The target is the antibiotic biosynthesis monooxygenase of Phyllobacterium sophorae.

Target sequence: MDVVVRTYSGKGAKELFSLLEERKSEIEELLRSTTGFVSYTLARSSESDGGLSMTVCEDKAGIEESVRMAKEWIAQNAAHIGADAPKVSLGTIIIHATK

Starting minibinder: QSEEEQAENLYAVFEQTEEGYESDDAALNAVYNLIQKAKEPKRRRILQLLYRIMAREFRKRRNQ

Predicted complex (target, then binder):
Amino acid sequence: MDVVVRTYSGKGAKELFSLLEERKSEIEELLRSTTGFVSYTLARSSESDGGLSMTVCEDKAGIEESVRMAKEWIAQNAAHIGADAPKVSLGTIIIHATK
Amino acid sequence: QSEEEQAENLYAVFEQTEEGYESDDAALNAVYNLIQKAKEPKRRRILQLLYRIMAREFRKRRNQ
């Protein structure tokens, strides 16, 4: 299993997260169509106007597809916000524990 | 000339200058920055269509 974390800060981050929250159902549908999709978490920062997303997929191909889908969705739907690009962090999951 | 046709023309120009970009992602990021800076809705839509064409064509090349 692999993970990508997108960390949003700076210009437009608050507005972007408001739009993402508003479009929740659309975003969930797109993510579930991603090959090997496992989970998605979108969280506002407790300390700033930004936040993070975390996407887990069965393999790196699913992660790459999710990254391309997210960039395209923002380009098509959120470009007017002018949000700064996120910091993107990739990883291979060593421990994945759920209750 | 439709917005789709204008985007296709821009893609043809991109193909002729593509070697100036380090990667497919760098090219997409450049267009994304133009979309963010576009002030006119028509220009933004044309650039969004260009982005979609580029993303589609880059997927095709990866699958060859």

All structures and binding outcomes here are computed by a model, not measured.

What happens if the starting binder takes Y to F at position 32, in helix 2, and Y to K at position 51, in helix 3?

Prediction: This variant is predicted to bind worse. The model cannot place either design on the target with confidence, so there are no reliable contacts to explain the difference. The starting design remains the parent, the best design so far and the basis for the next variant.

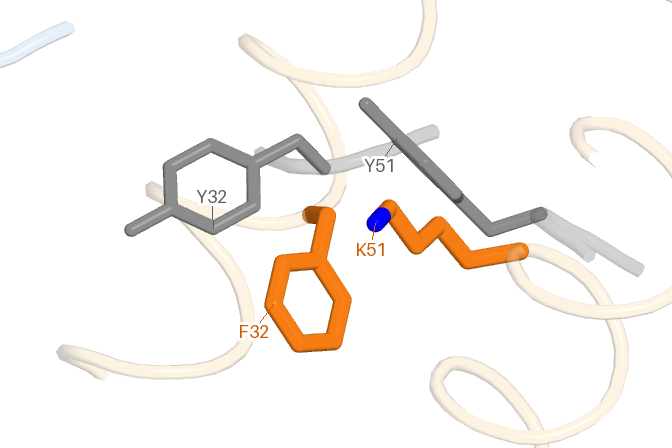
Y to K at 51 and Y to F at 32, with the old binder laid onto the new pose, old side chains gray and new ones orange; target residues, blue in these close-ups, are too distant to appear. Each close-up shows one of several predicted models, with close polar atoms joined by dashes; the text counts only contacts that most of the models share.

How does the binder fare with R to V at position 43 and Q to R at position 48, both in helix 3?

Prediction: Modelled binding is worse. The substitutions move a positive charge along the helix, but the binder's placement stays uncertain and offers no explanation. Neither is kept.

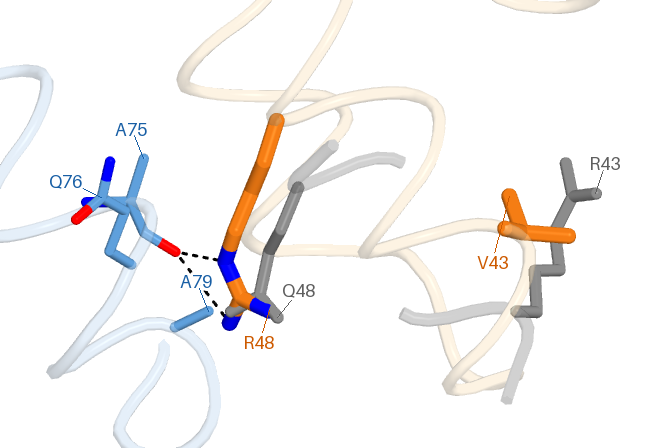
Q to R at 48 and R to V at 43, with target A75, Q76 and A79.

What about E to D at position 19, in helix 1, with Q to M at position 36, in helix 2?

Prediction: The variant is predicted to bind better, and it now has a defined position on the target. The binder's M36 rests against target I74 and A79, while D19 makes no consistent contact. Methionine's flexible, nonpolar side chain plausibly suits that hydrophobic patch better than glutamine's amide, although the pair is not tested separately. This variant becomes the parent.

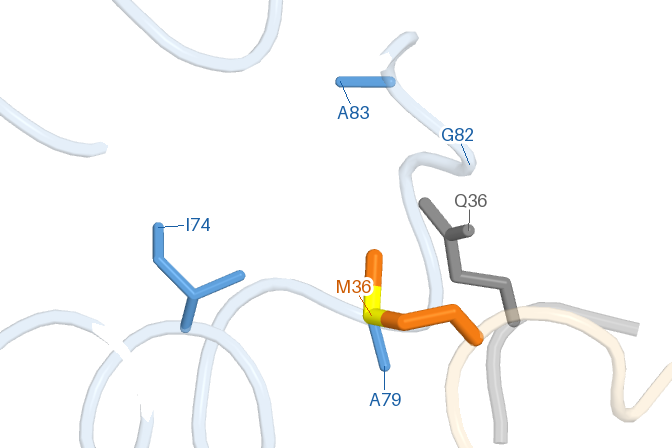
Q to M at 36, with target I74, A79, G82 and A83.

What does R to K at position 52, in helix 3, do by itself?

Prediction: Better binding is expected. Both the old arginine and the new lysine lie against target Q76, and both are positively charged. The slimmer lysine may fit more comfortably, but the contacts show no clear reason for the gain. K52 is carried forward.

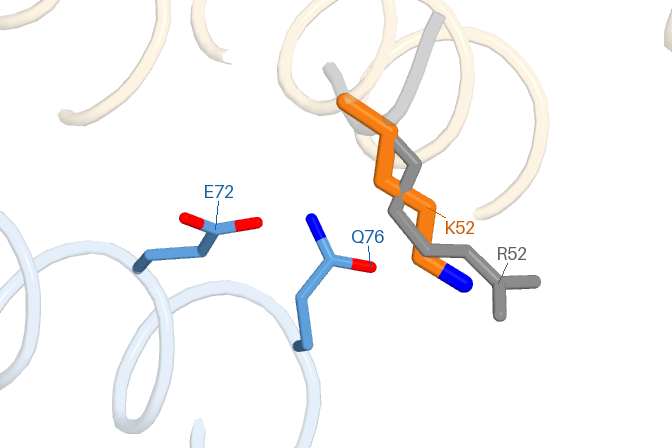
R to K at 52, with target E72 and Q76.

And Y to F at position 32, with nothing else changed?

Prediction: This one is predicted to bind worse. Either ring sits against target K71, I74 and A75, a surface of nonpolar side chains and lysine's hydrocarbon stem. Only the tyrosine hydroxyl is removed, and the contacts do not reveal why that matters. The parent keeps Y32.

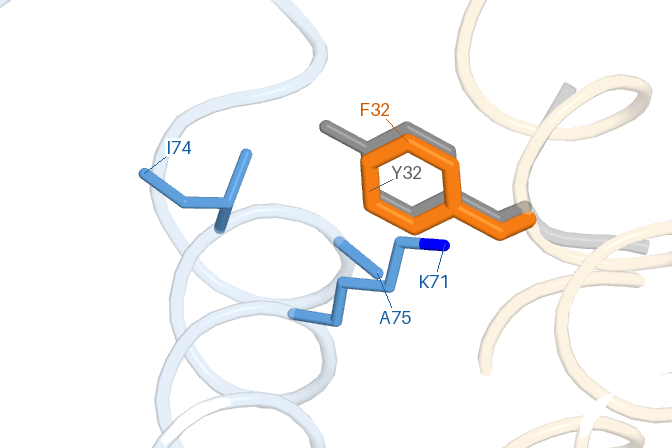
Y to F at 32, with target K71, I74 and A75.

What comes of Y to R at position 51 and R to Y at position 62, both in helix 3?

Prediction: Computed binding is far worse, and the binder no longer has a reliable placement. In the parent, Y51 leans on target E72, and R62 lies against target R68 despite their shared positive charge. An arginine near E72 and one less beside R68 look attractive on charge alone, but the original packing may matter more. Both substitutions are dropped.

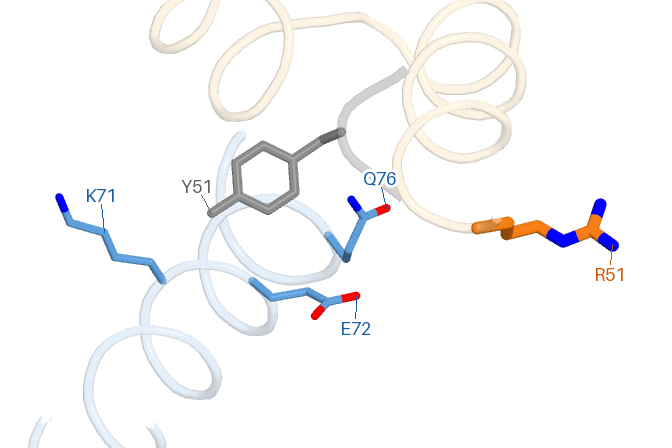
Y to R at 51, laid onto the parent's pose, with target K71, E72 and Q76.

Suppose helix 3 takes R to K at position 44, Q to L at position 48 and R to Y at position 62?

Prediction: The variant is predicted to bind far worse, with its position on the target uncertain. The parent's R44 touches target H80, and R62 touches R68. Its Q48 nestles against target Q76, hydrogen bonding to that residue through its backbone and to the backbone of target A75 through its side chain. Leucine cannot make a side-chain hydrogen bond, a likely cost, though any of the three changes could contribute. The parent stands.

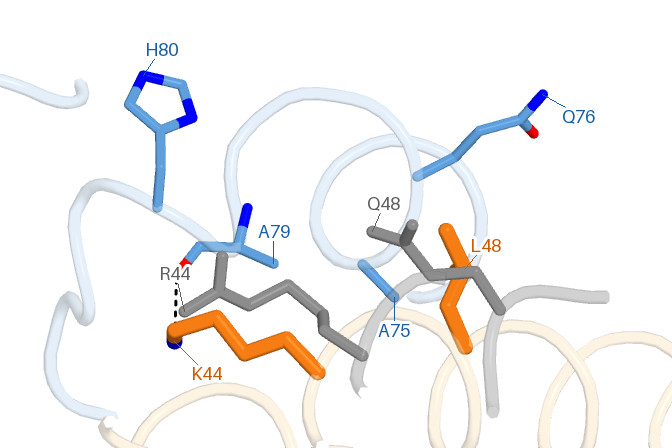
Q to L at 48 and R to K at 44, with target A75, Q76, A79 and H80.

How do I to V at position 35, M to F at position 36 and R to L at position 62 work together?

Prediction: Modelled binding falls sharply, and no dependable pose remains. In the parent's helix 2, I35 covers target A75 and M36 covers I74 and A79. Valine is shorter and phenylalanine bulkier and stiffer, so staying hydrophobic may not preserve the fit. R62, the neighbour of target R68, is also replaced, which leaves the cause unresolved. None is retained.

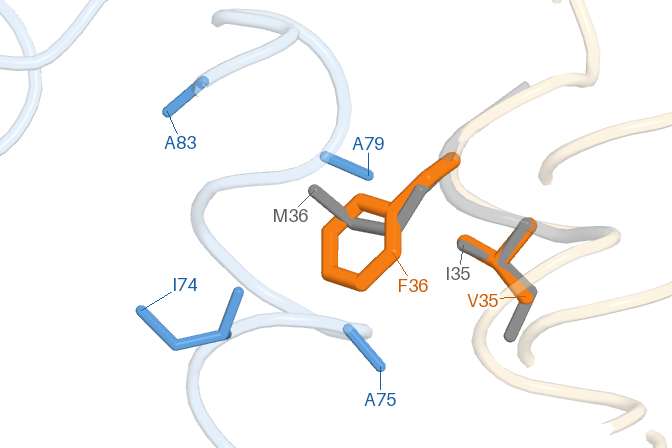
M to F at 36 and I to V at 35, laid onto the parent's pose, with target I74, A75, A79 and A83.

What is the effect of Y to W at position 32?

Prediction: The tryptophan variant is predicted to bind worse. W32 gains a hydrogen bond to the backbone of target K71 and still lies against that residue, but gives up tyrosine's packing on I74 and A75. The new bond apparently does not make up for the poorer coverage of the nonpolar patch. Y32 stays.

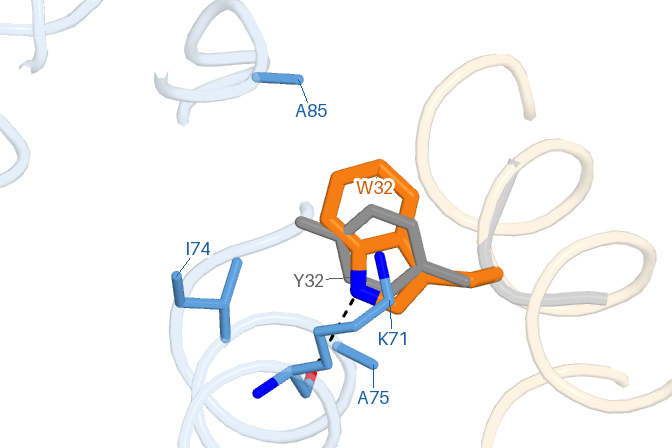
Y to W at 32, with target K71, I74, A75 and A85.

What if N to D at position 29 and Y to F at position 32, in helix 2, join E to S at position 40, in a loop?

Prediction: Together they are predicted to bind better. The binder's N29 hydrogen bonds to target K71, and the negatively charged D29 turns that into a salt bridge. F32 keeps the ring against K71, I74 and A75, and position 40 has no lasting contact before or after. Since F32 alone was unfavorable, the salt bridge is the likeliest source of the gain, though it is not isolated. All three enter the parent.

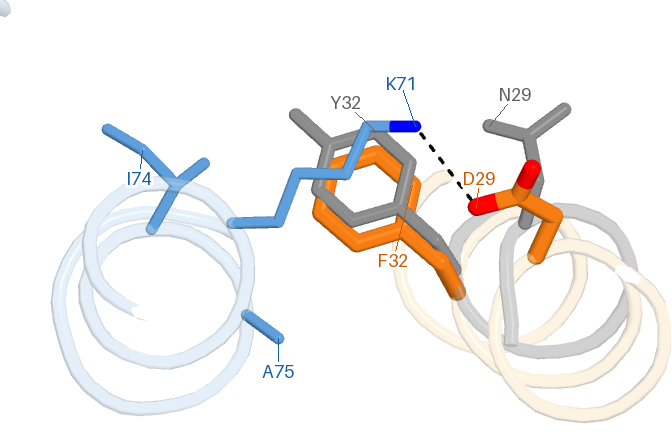
Y to F at 32 and N to D at 29, with target K71, I74 and A75.

Where do Y to D at position 51 and K to T at position 52 leave the binder?

Prediction: Expected binding is much worse, and the model cannot settle on a placement. The parent's Y51 and K52 rest on target E72 and Q76, respectively. Both replacements are shorter, and aspartate would bring a negative charge toward E72, so lost packing and repulsion are both plausible. The pair is discarded.

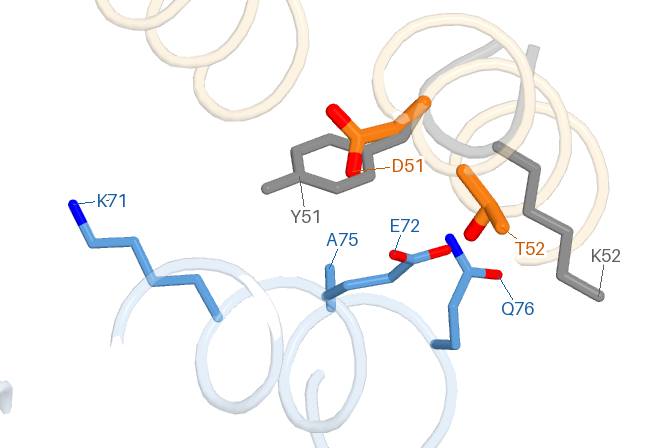
Y to D at 51 and K to T at 52, laid onto the parent's pose, with target K71, E72, A75 and Q76.

What follows from R to K at position 43 and R to K at position 59, both in helix 3?

Prediction: This variant is predicted to bind better. The binder's R59 forms a salt bridge with target E72 that K59 does not maintain, and position 43 has no regular contact in either form. The contacts do not explain the improvement, but they suggest this salt bridge is dispensable. Both lysines are carried forward.

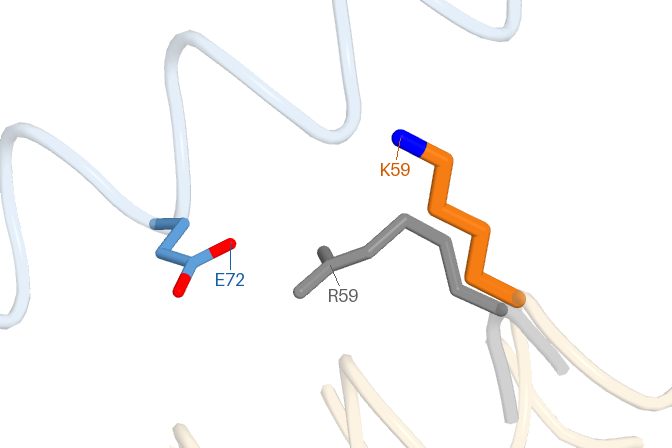
R to K at 59, with target E72.

How about F to M at position 32 with K to L at position 52?

Prediction: Far worse binding is predicted, with no trustworthy pose. The parent's F32 lays a flat ring across target K71, I74 and A75, which a flexible methionine may not match. Leucine also puts a branched, nonpolar side chain where K52 meets the polar target Q76. Either could be responsible, and neither is kept.

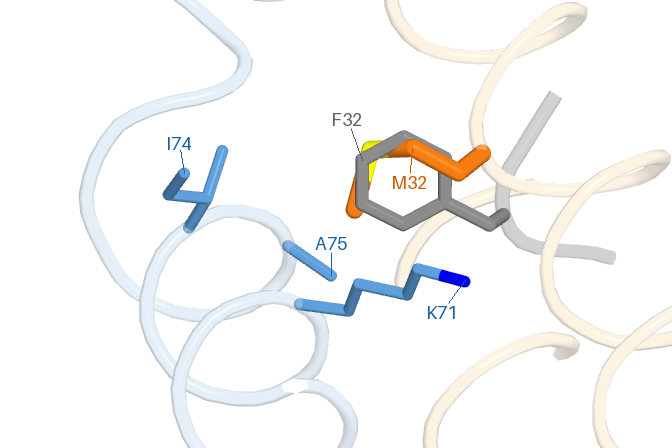
F to M at 32, with target K71, I74 and A75.

What happens with D to Y at position 25 and M to A at position 36, both in helix 2?

Prediction: The model expects far worse binding and cannot position the binder reliably. Tyrosine lacks the charge behind D25's salt bridge with target R68, and alanine is probably too small to replace M36 against target I74 and A79. Their separate costs are unknown. The parent is unchanged.

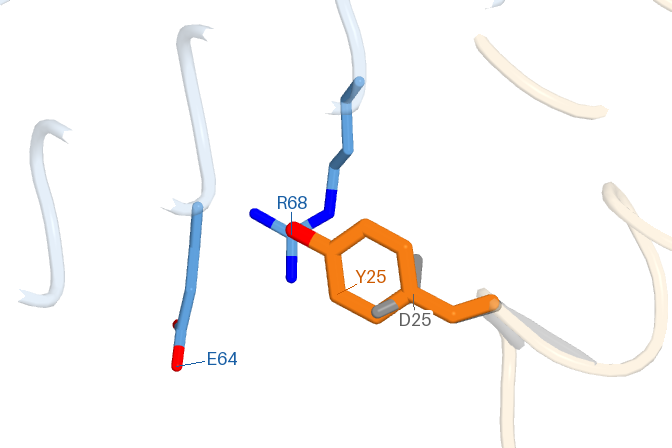
D to Y at 25, laid onto the parent's pose, with target E64 and R68.

What do I to V at position 35 and R to S at position 62 do as a pair?

Prediction: The variant is predicted to bind far worse. V35 still touches target A75, as I35 does, but S62 loses R62's contact with target R68. The binder's unchanged D25 also loses its salt bridge to R68. R62 may help hold that arginine in place despite their like charges, although the smaller valine could also shift the fit. Both are set aside.

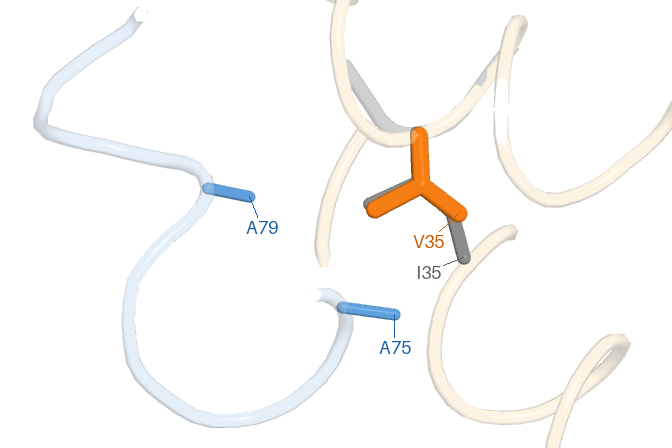
I to V at 35, with target A75 and A79.

And D to E at position 25, R to Y at position 44 and R to I at position 62?

Prediction: Computed binding is much worse, and the pose becomes uncertain. Glutamate keeps D25's charge but is longer, which may spoil the geometry with target R68, while isoleucine replaces R62 beside that same residue. The parent's R44 only grazes target A79 and H80, where a bulky ring might fit poorly. The effects cannot be separated, and the parent is retained.

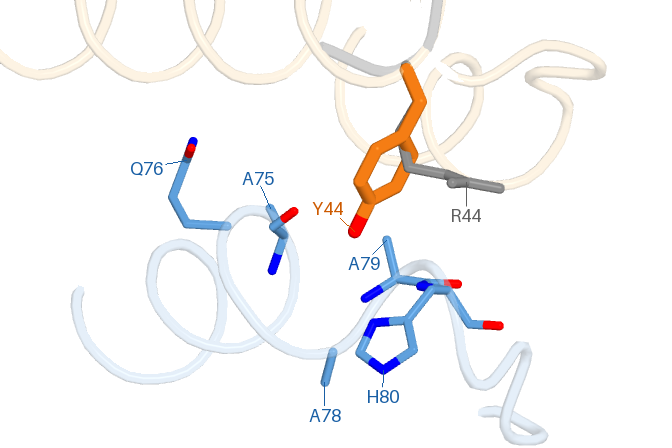
R to Y at 44, laid onto the parent's pose, with target A75, Q76, A78, A79 and H80.

The best design is therefore the variant that introduced K43 and K59, which also carries D19, D29, F32, M36, S40 and K52. It is predicted to bind far better than the start, with a confidently modelled interface.

Final sequence: QSEEEQAENLYAVFEQTEDGYESDDAALDAVFNLIMKAKSPKKRRILQLLYKIMAREFKKRRNQ

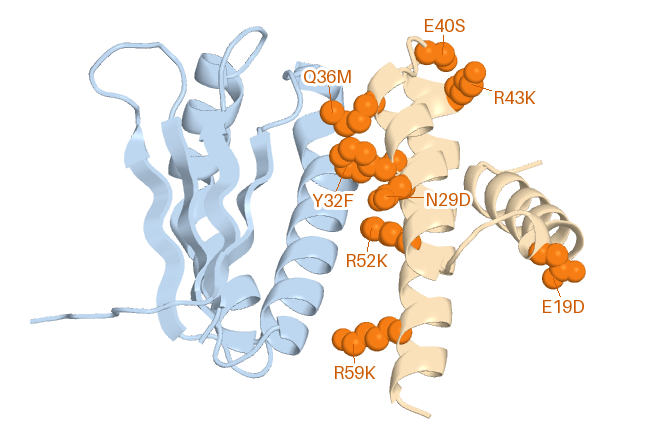
The final complex, with the target pale blue, the binder pale orange and side chains that differ from the start as orange spheres.

The predictions favor a binder whose second and third helices cover the target's helical surface from R68 to A79. On binder helix 2, they favor aspartates at 25 and 29 to pair with target R68 and K71, followed by hydrophobic side chains: an aromatic ring at 32 over K71, I74 and A75, isoleucine at 35 on A75, and methionine at 36 on I74 and A79. At 32, tyrosine beats both phenylalanine and tryptophan in direct comparisons, even though the best design carries phenylalanine.

On binder helix 3, they favor glutamine at 48 for hydrogen bonding with target A75 and Q76, tyrosine at 51 against E72, lysine at 52 against Q76, and arginine at 62 beside R68. Every variant replacing R62 is predicted to bind far worse, though each has other substitutions too. With the same caveat, the predictions argue against shrinking the hydrophobic side chains, removing D25's charge or making position 48 nonpolar. Charge pairing alone is a poor guide here: the best design keeps two arginines side by side and does without a salt bridge to target E72.